The target was the DUF3892 domain-containing protein from Hydrogenophaga, possibly a single domain of it.

Target sequence: MREFEVNCVTRLSRSGGHEQLTPVGHIANHWRLTRESVIRQVESGAEAYYTLDKASGERCYIRVVRETGHPPYLRTQRAGGWTDHLLALPECGRTCELVG

Starting nanobody (VHH), numbered sequentially along the chain: EVQLQASGGGLVQPGGSLRLSCAASGIISNLHLMSWYRQAPGKQREVVATITRDGSTYYQDSVEGRFTISRDMAKNTVYLQMNSLKPEDTAVYFCNALKWREGLQIYWGQGTQVTVSS

Modelled complex:
């Protein structure tokens, strides 16, 4: 299974939480993916995506969260629990091409 | 599968120029991104320049104004024109391509050595 680092996000609203994060991407490699593309690849098992914890170098994998009455959204997970690393990432900006 | 062949490296004096070529085995208009990366001894591989499907270009700050990425669609080839070369540009240069097809498809070429010294 191929694994890709995510180090930037786009927020639909600057005050929004996880449900406002789409697309996500990689600044230095200049790509972005919609939330829907990430969900499809994660849930099919075709690809994994992760954020890096700067202090430890550990990978925090992106998971799909499904809650009744809400659209699915992305959140990171490390051993033993959820993390909010995606909310801390910078904006991808215009240099990131929307590829999927 | 796309195969990439990089060439054009060599030894050059500071202030000199080189042009790298990356020939692709497929039609490059079907690729979302093509990039040049470099890796200096003891350092991590880093992106130097990128050209998108629509022709937009992006550069690492340290090379902007000196390096130019371009492409020839008829030859399925991407170029990196490197001007005003500095010893800090010494590295193995790799070309890379990215295509989205039910996931990220990433292809790497063989490296070509660029050495800048007197």
């Amino acid at each position: 299974m191929r694994e890709f680092e995510v180090n930037c996000v786009t927020r639909l609203s600057r005050s929004g939480g996880h449900e406002q994060l789409t697309p996500v991407g990689h600044i230095a490699n200049h790509w972005r993916l919609t939330r829907e593309s990430v969900i499809r690849q994660v849930e099919s098992g075709a690809e994994a995506y992760y954020t890096l914890d700067k202090a430890s170098g550990e990978r925090c994998y992106i998971r799909v969260v499904r809650e009744t009455g809400h659209p699915p959204y992305l959140r990171t997970q490390r051993a033993g629990g959820w993390t909010d690393h995606l909310l801390a990432l910078p904006e991808c900006g215009r240099t990131c091409e929307l590829v999927g | 599968e796309v195969q990439l062949q990089a060439s054009g490296g060599g030894l050059v004096q500071p202030g000199g120029s080189l042009r790298l070529s990356c020939a692709a085995s497929g039609i490059i208009s079907n690729l979302h991104l093509m990039s040049w990366y470099r890796q200096a001894p003891g350092k991590q591989r880093e992106v130097v320049a990128t050209i998108t499907r629509d022709g937009s270009t992006y550069y690492q700050d340290s090379v902007e104004g000196r390096f130019t990425i371009s492409r020839d669609m008829a030859k399925n080839t991407v170029y990196l024109q490197m001007n005003s070369l500095k010893p800090e540009d010494t590295a193995v240069y790799f070309c890379n391509a990215l295509k989205w097809r039910e996931g990220l498809q990433i292809y790497w070429g063989q490296g070509t050595q660029v050495t800048v010294s007197s």

All structures and outcomes here were computationally predicted rather than measured.

## Round 1: position 32

Variant H32L had lower predicted affinity than the starting design, which served as the first template and remained so. In CDR1, H32 had rested against V99 in the target's C-terminal loop. Leucine might seem a natural partner for valine, yet the variant could not be placed reliably on the target, suggesting that this position needed something other than hydrophobicity.

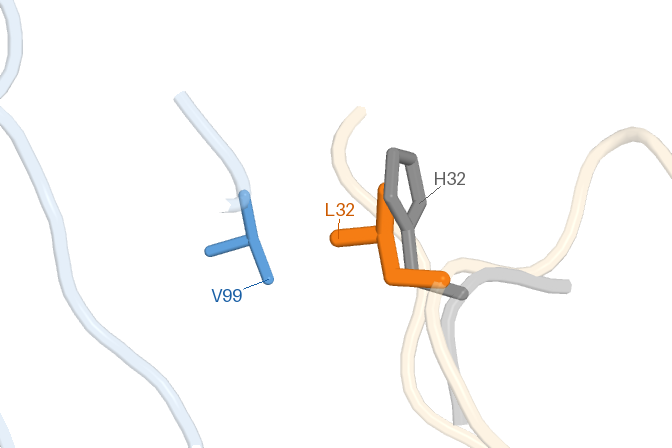
Close-up of H32L near target V99, with the old side chain gray, the new one orange and target residues blue. Throughout, dashed lines are the polar contacts of just the one model drawn; the description keeps to bonds found in a majority of the models.

## Round 2: positions 32 and 100

What H32F+W100L produced was weaker predicted binding, and the template stayed. W100 in CDR3 had spanned target L33, S37, Q41, V99 and G100, reaching across strand, helix and loop. Leucine offers much less surface for that job, while phenylalanine removed the polarity at 32. Either could have contributed, and the variant's binding geometry was uncertain.

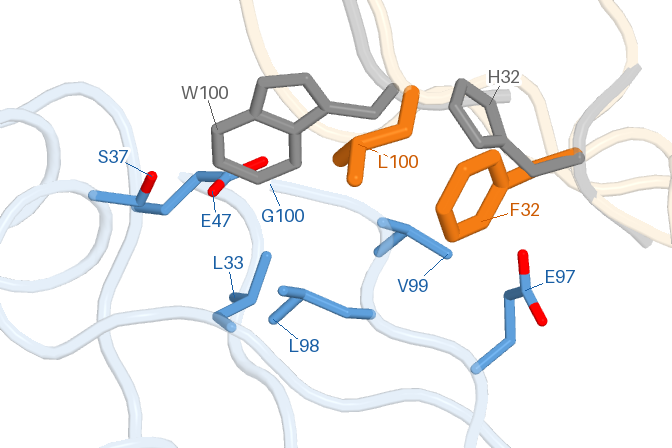
W100L+H32F laid onto the template's pose, near target L33, S37, E97 and V99.

## Round 3: positions 33 and 98

Once L33T+L98F was introduced, the modelled interaction weakened, so neither substitution was kept. The binder's L33 in CDR1 had lain against target H30, and its L98 in CDR3 against target W31 and V99. Threonine is shorter and more polar than leucine, and phenylalanine is bulkier. Either might have spoiled the fit, but no dependable pose emerged to show how.

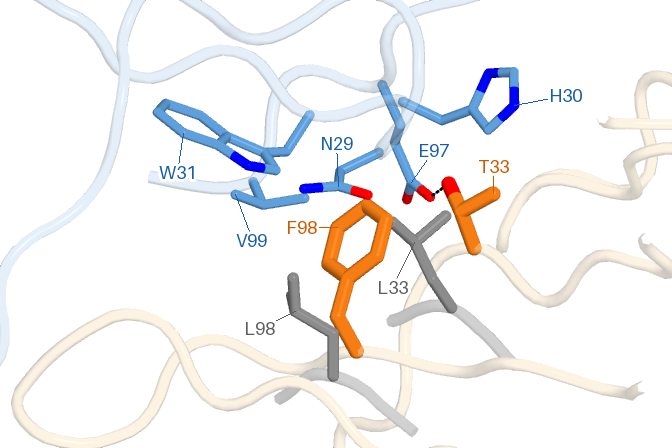
Close-up of L33T+L98F with target H30, W31 and V99.

## Round 4: positions 103 and 104

The G103W+L104K variant was predicted to associate less readily than the template and was dropped. L104 had anchored CDR3 in two ways: its backbone hydrogen-bonded to target R2 and E47, and its side chain nestled against target F4, W31 and L33. G103 had only grazed target R2, Q41 and E47. The new pose was unresolved, but a charge in that hydrophobic patch and a large ring replacing glycine were both plausible liabilities.

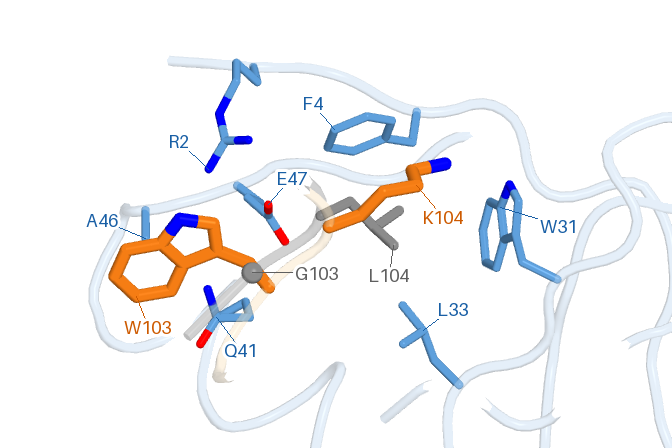
L104K+G103W laid onto the template's pose, near target R2, F4, W31, L33 and E47.

## Round 5: positions 32 and 52

Variant H32F+T52S showed lower predicted affinity, leaving the template unchanged. H32 had contacted target V99, and T52 in CDR2 had leaned on target E97. Serine kept the hydroxyl but lost a methyl group. With no trustworthy pose, the two effects could not be separated, although a nonpolar residue at 32 had again accompanied a loss.

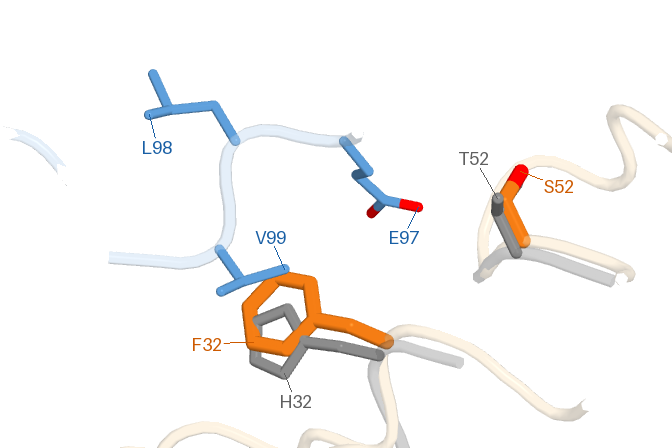
Close-up of H32F+T52S with target E97, L98 and V99.

## Round 6: positions 33 and 104

L33V+L104Y gave weaker predicted binding and was set aside. Valine shortened the side chain that had reached target H30. Tyrosine brought a rigid ring and a hydroxyl to the spot where leucine had fitted among target F4, W31 and L33. The complex was not modelled with confidence, so a gap at one site or crowding at the other remained conjecture.

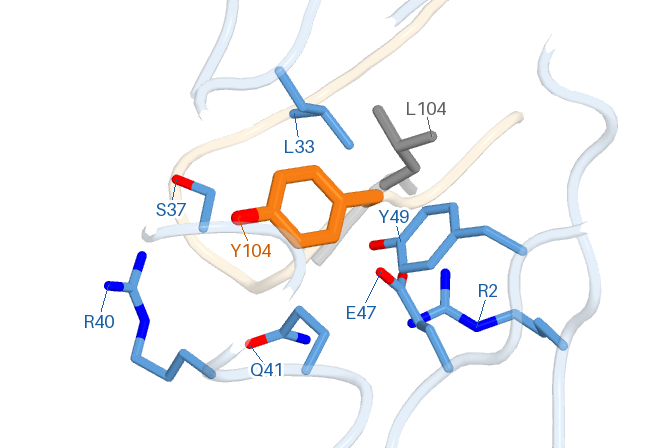
L104Y laid onto the template's pose, near target R2, L33, Q41, E47 and Y49.

## Round 7: positions 98, 102 and 106

With L98I+E102K+I106V in CDR3, the computed interaction weakened and the template stood. L98 had touched target W31 and V99, I106 had touched target F4, and the backbone of E102 had hydrogen-bonded to target Q41. The substitutions shifted a branch point, reversed a charge and trimmed a side chain all at once. The resulting pose was too uncertain to single out a cause.

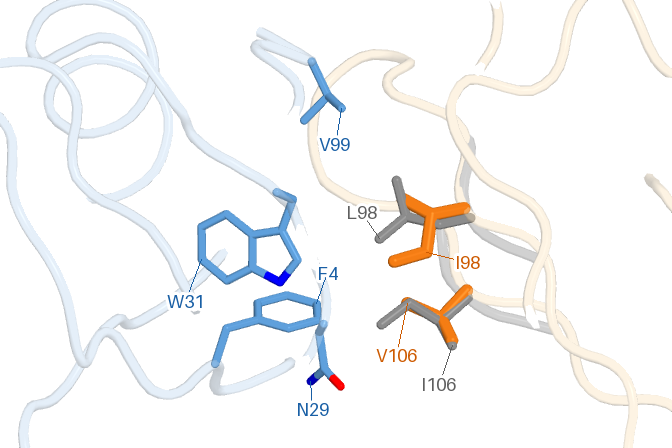
Close-up of L98I+I106V with target F4, W31 and V99.

## Round 8: positions 32 and 104

The H32N+L104R variant was expected to engage the target less readily and was not retained. Asparagine kept a polar side chain beside target V99, whereas arginine put a charge where leucine had met target F4, W31 and L33. No reliable placement was found. The parallel with lysine in round 4 cast suspicion on position 104, though neither substitution was tested alone.

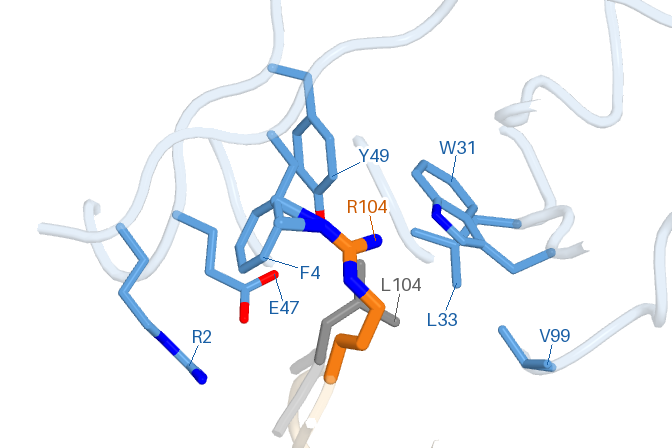
Close-up of L104R with target R2, F4, W31, L33 and E47.

## Round 9: positions 102 and 104

Variant E102G+L104M had higher predicted affinity and became the template. G102 preserved the backbone hydrogen bond to target Q41, which needed no glutamate side chain. M104 retained the backbone bonds to target R2 and E47 and the packing against target F4, W31 and L33. Elsewhere, the binder's L33 gained contact with target W31. Flexible, nonpolar methionine may have fitted the patch better, or glycine may have let the loop settle.

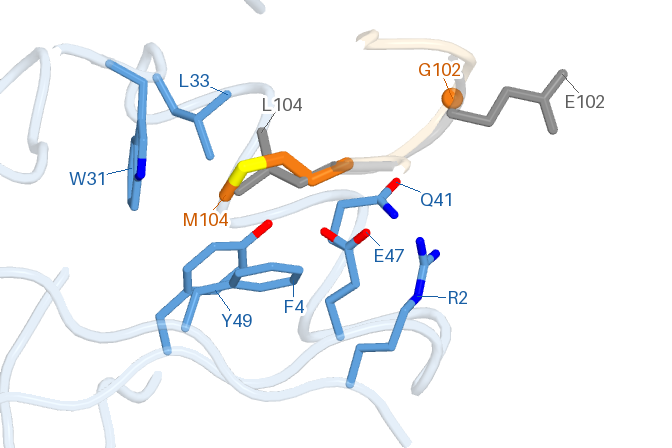
Close-up of L104M+E102G with target R2, F4, W31, L33, Q41 and E47.

## Round 10: positions 33 and 103

What L33R+G103P produced was much weaker predicted binding, so the round 9 template remained. There, the binder's L33 had lain against target W31 and E97, while G103 had skimmed target R2, Q41 and E47. Arginine could in principle pair with E97, but no credible pose supported that. Proline also restricts the backbone and removes its amide hydrogen, which may have distorted the loop beside M104.

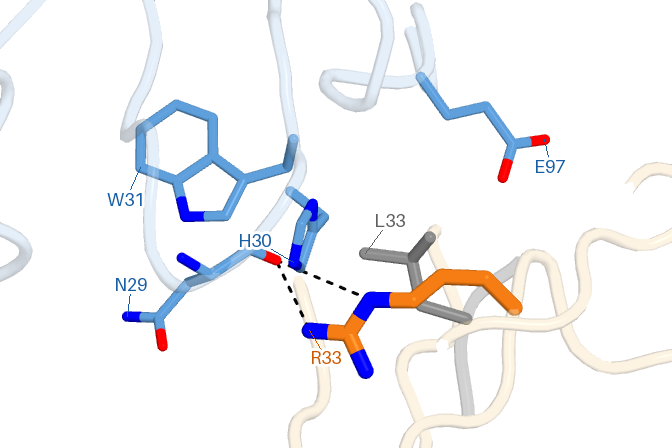
Close-up of L33R with target N29, H30, W31 and E97.

## Round 11: position 105

Once Q105N was introduced, the modelled interaction strengthened, and this variant became the template. The substitution shortened a CDR3 side chain by one methylene while keeping its amide. Both glutamine and asparagine made only marginal contact with target R2, so the contacts did not explain the gain.

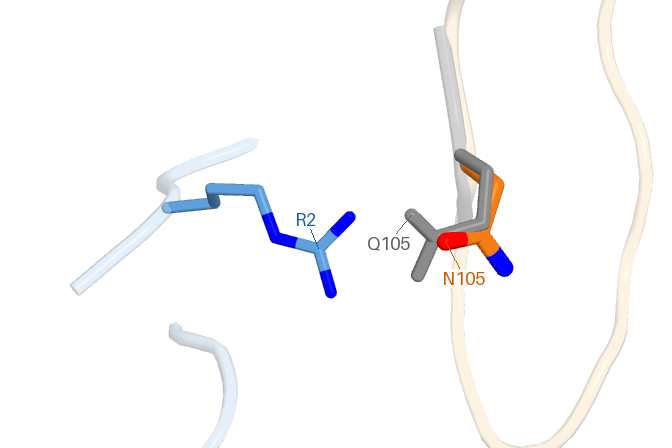
Close-up of Q105N with target R2.

## Round 12: positions 103 and 104

The G103S+M104A variant was predicted to associate far less readily and was discarded. M104 had bonded through its backbone to target R2 and E47 and pressed against target F4 and W31. Alanine could still offer the backbone, but little of the packing. Serine also reduced the freedom of position 103, near target Q41 and E47. Both were plausible costs, and the binding mode could no longer be defined.

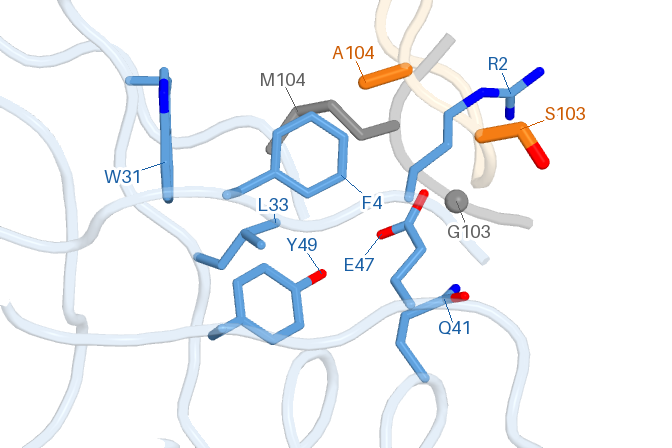
Close-up of M104A+G103S with target R2, F4, W31, Q41 and E47.

## Round 13: positions 32 and 52

Variant H32N+T52S had higher predicted affinity and took over as the template. N32 maintained the contact with target V99, while S52 touched target E97 more lightly than threonine had, so no added contact accounted for the improvement. T52S had lost when paired with H32F in round 5. That contrast suggested a preference for a polar residue at 32, although the templates differed.

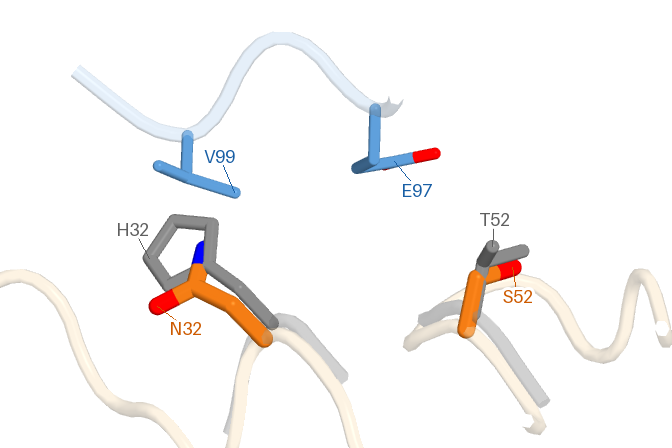
Close-up of H32N+T52S with target E97 and V99.

## Round 14: positions 52 and 98

S52F+L98M yielded much weaker predicted binding and was not carried forward. F52 made fuller contact with target E97 and reached target H30, while M98 kept leucine's contacts with target W31 and V99. The binder's T50 gained a hydrogen bond to H30, and its D54 moved away from the like-charged E97. However, the binder's L33 lost target E97 and its framework V47 lost target A28. The large ring may have displaced neighbouring contacts worth more than those it added.

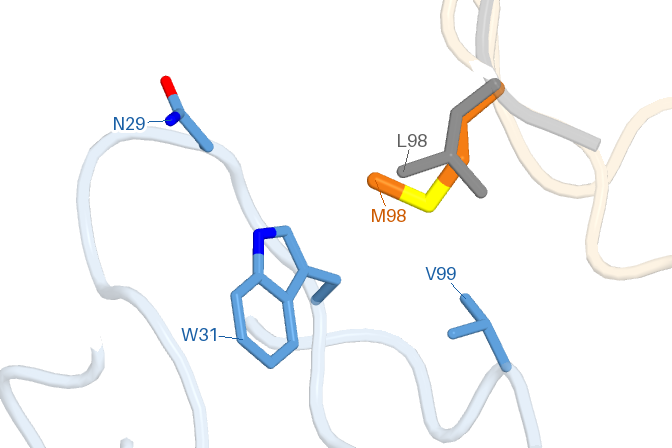
Close-up of L98M with target N29, W31 and V99.

## Round 15: position 103

Once G103N was introduced, the computed interaction weakened, and the round 13 template stayed. Asparagine brushed target Q41 and E47 just as glycine had, but the binder's W100 lost its contact with Q41. This lone substitution suggested that glycine served the loop's shape, consistent with the earlier losses involving tryptophan, proline and serine here.

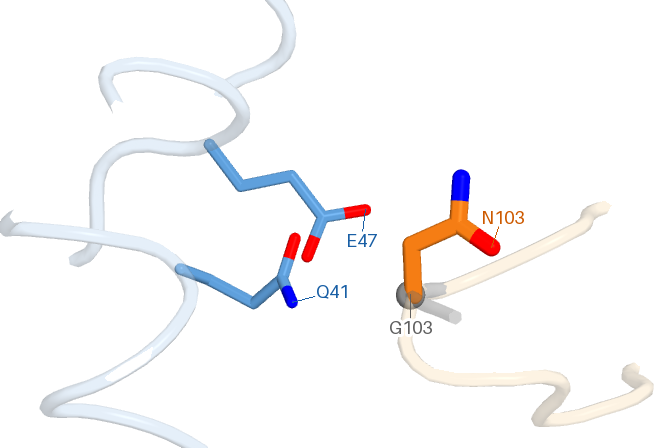
Close-up of G103N with target Q41 and E47.

## Round 16: positions 56, 100 and 106

The S56N+W100Y+I106L variant was predicted to associate more readily and became the template. In CDR2, S56 had made no steady contact, whereas the longer N56 hydrogen-bonded to target E97. Y100 kept target L33, V99 and G100 but gave up the helix residues S37 and Q41. L106 only grazed target F4, and the binder's L98 lost target W31. The new hydrogen bond may have outweighed the lost packing, but no variant isolated it.

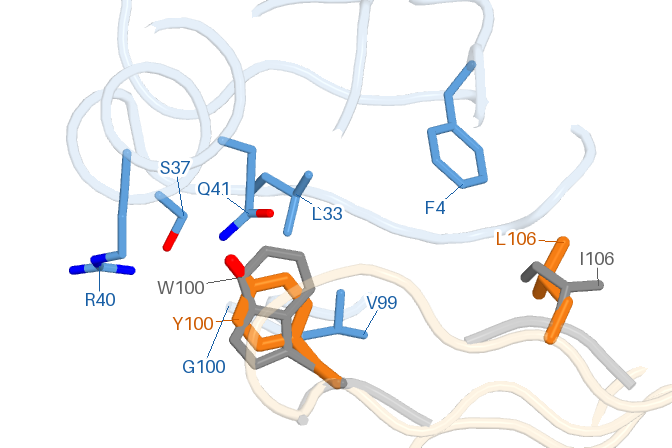
Close-up of W100Y+I106L with target F4, L33, S37, Q41, V99 and G100.

## Round 17: positions 98 and 100

Variant L98I+Y100F had far lower predicted affinity, and the template was kept. I98 lost leucine's contact with target V99 and only skimmed target W31. F100 retained tyrosine's partners and added target S37, while the binder's L33 and L106 regained target W31 and F4, respectively. These additions did not compensate. Isoleucine's branching may have suited the site poorly, or the missing tyrosine hydroxyl may have mattered.

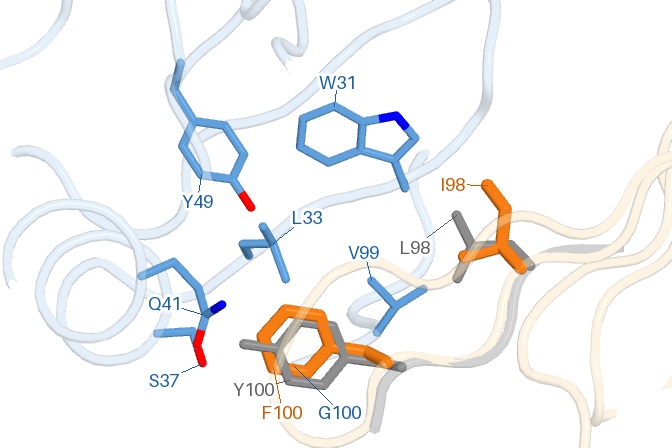
Close-up of Y100F+L98I with target W31, L33, S37, V99 and G100.

## The resulting design

The best design was the round 16 template, carrying H32N+T52S+S56N+W100Y+E102G+L104M+Q105N+I106L. It was predicted to bind far better than the starting nanobody, with a confidently modelled interface.

Final sequence: EVQLQASGGGLVQPGGSLRLSCAASGIISNLNLMSWYRQAPGKQREVVATISRDGNTYYQDSVEGRFTISRDMAKNTVYLQMNSLKPEDTAVYFCNALKYRGGMNLYWGQGTQVTVSS

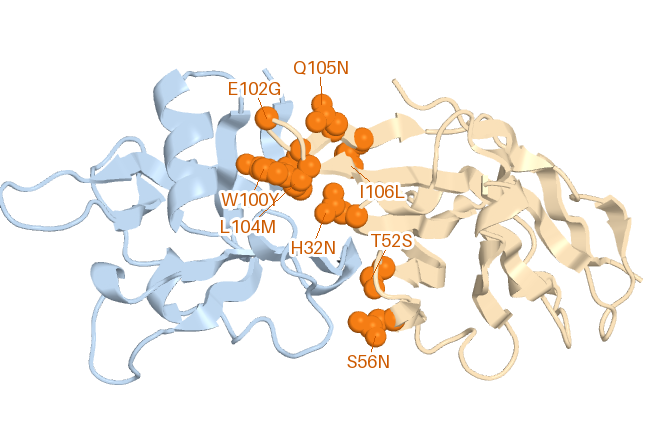
The whole final complex, with the target pale blue, the binder pale orange and side chains that differ from the start as orange spheres.

## What the predictions favored

At the target's F4, W31 and L33 patch, the predictions favored a medium-sized nonpolar side chain at binder position 104, with its backbone bonded to target R2 and E47. Methionine and leucine served, whereas charged, aromatic or very small replacements appeared only in losing combinations. Glycine was preferred at 103 and accepted at 102. Asparagine was favored at 105 and hydrogen-bonded to target R2 in the final model.

Around target V99, the predictions favored polar asparagine or histidine at binder position 32, leucine at 98, and tyrosine or tryptophan at 100. Leucine also persisted at binder position 33, against target H30, E97 and V99. Replacements at 33 and 98 were never tested alone, so those preferences were tentative.

At target E97, the favored arrangement was a small residue at binder position 52, with hydrogen bonds from the binder's N56 and Y58. The binder's Y37, V47 and T50 met target N29, A28 and H30, respectively, but were never varied. Neither was its D54, which stayed close to the like-charged E97.

Overall, the predictions argued against nonpolar residues at 32, bulk at 52, any side chain at 103 and charge at 104. They also showed that added contacts alone were a poor guide to a better design.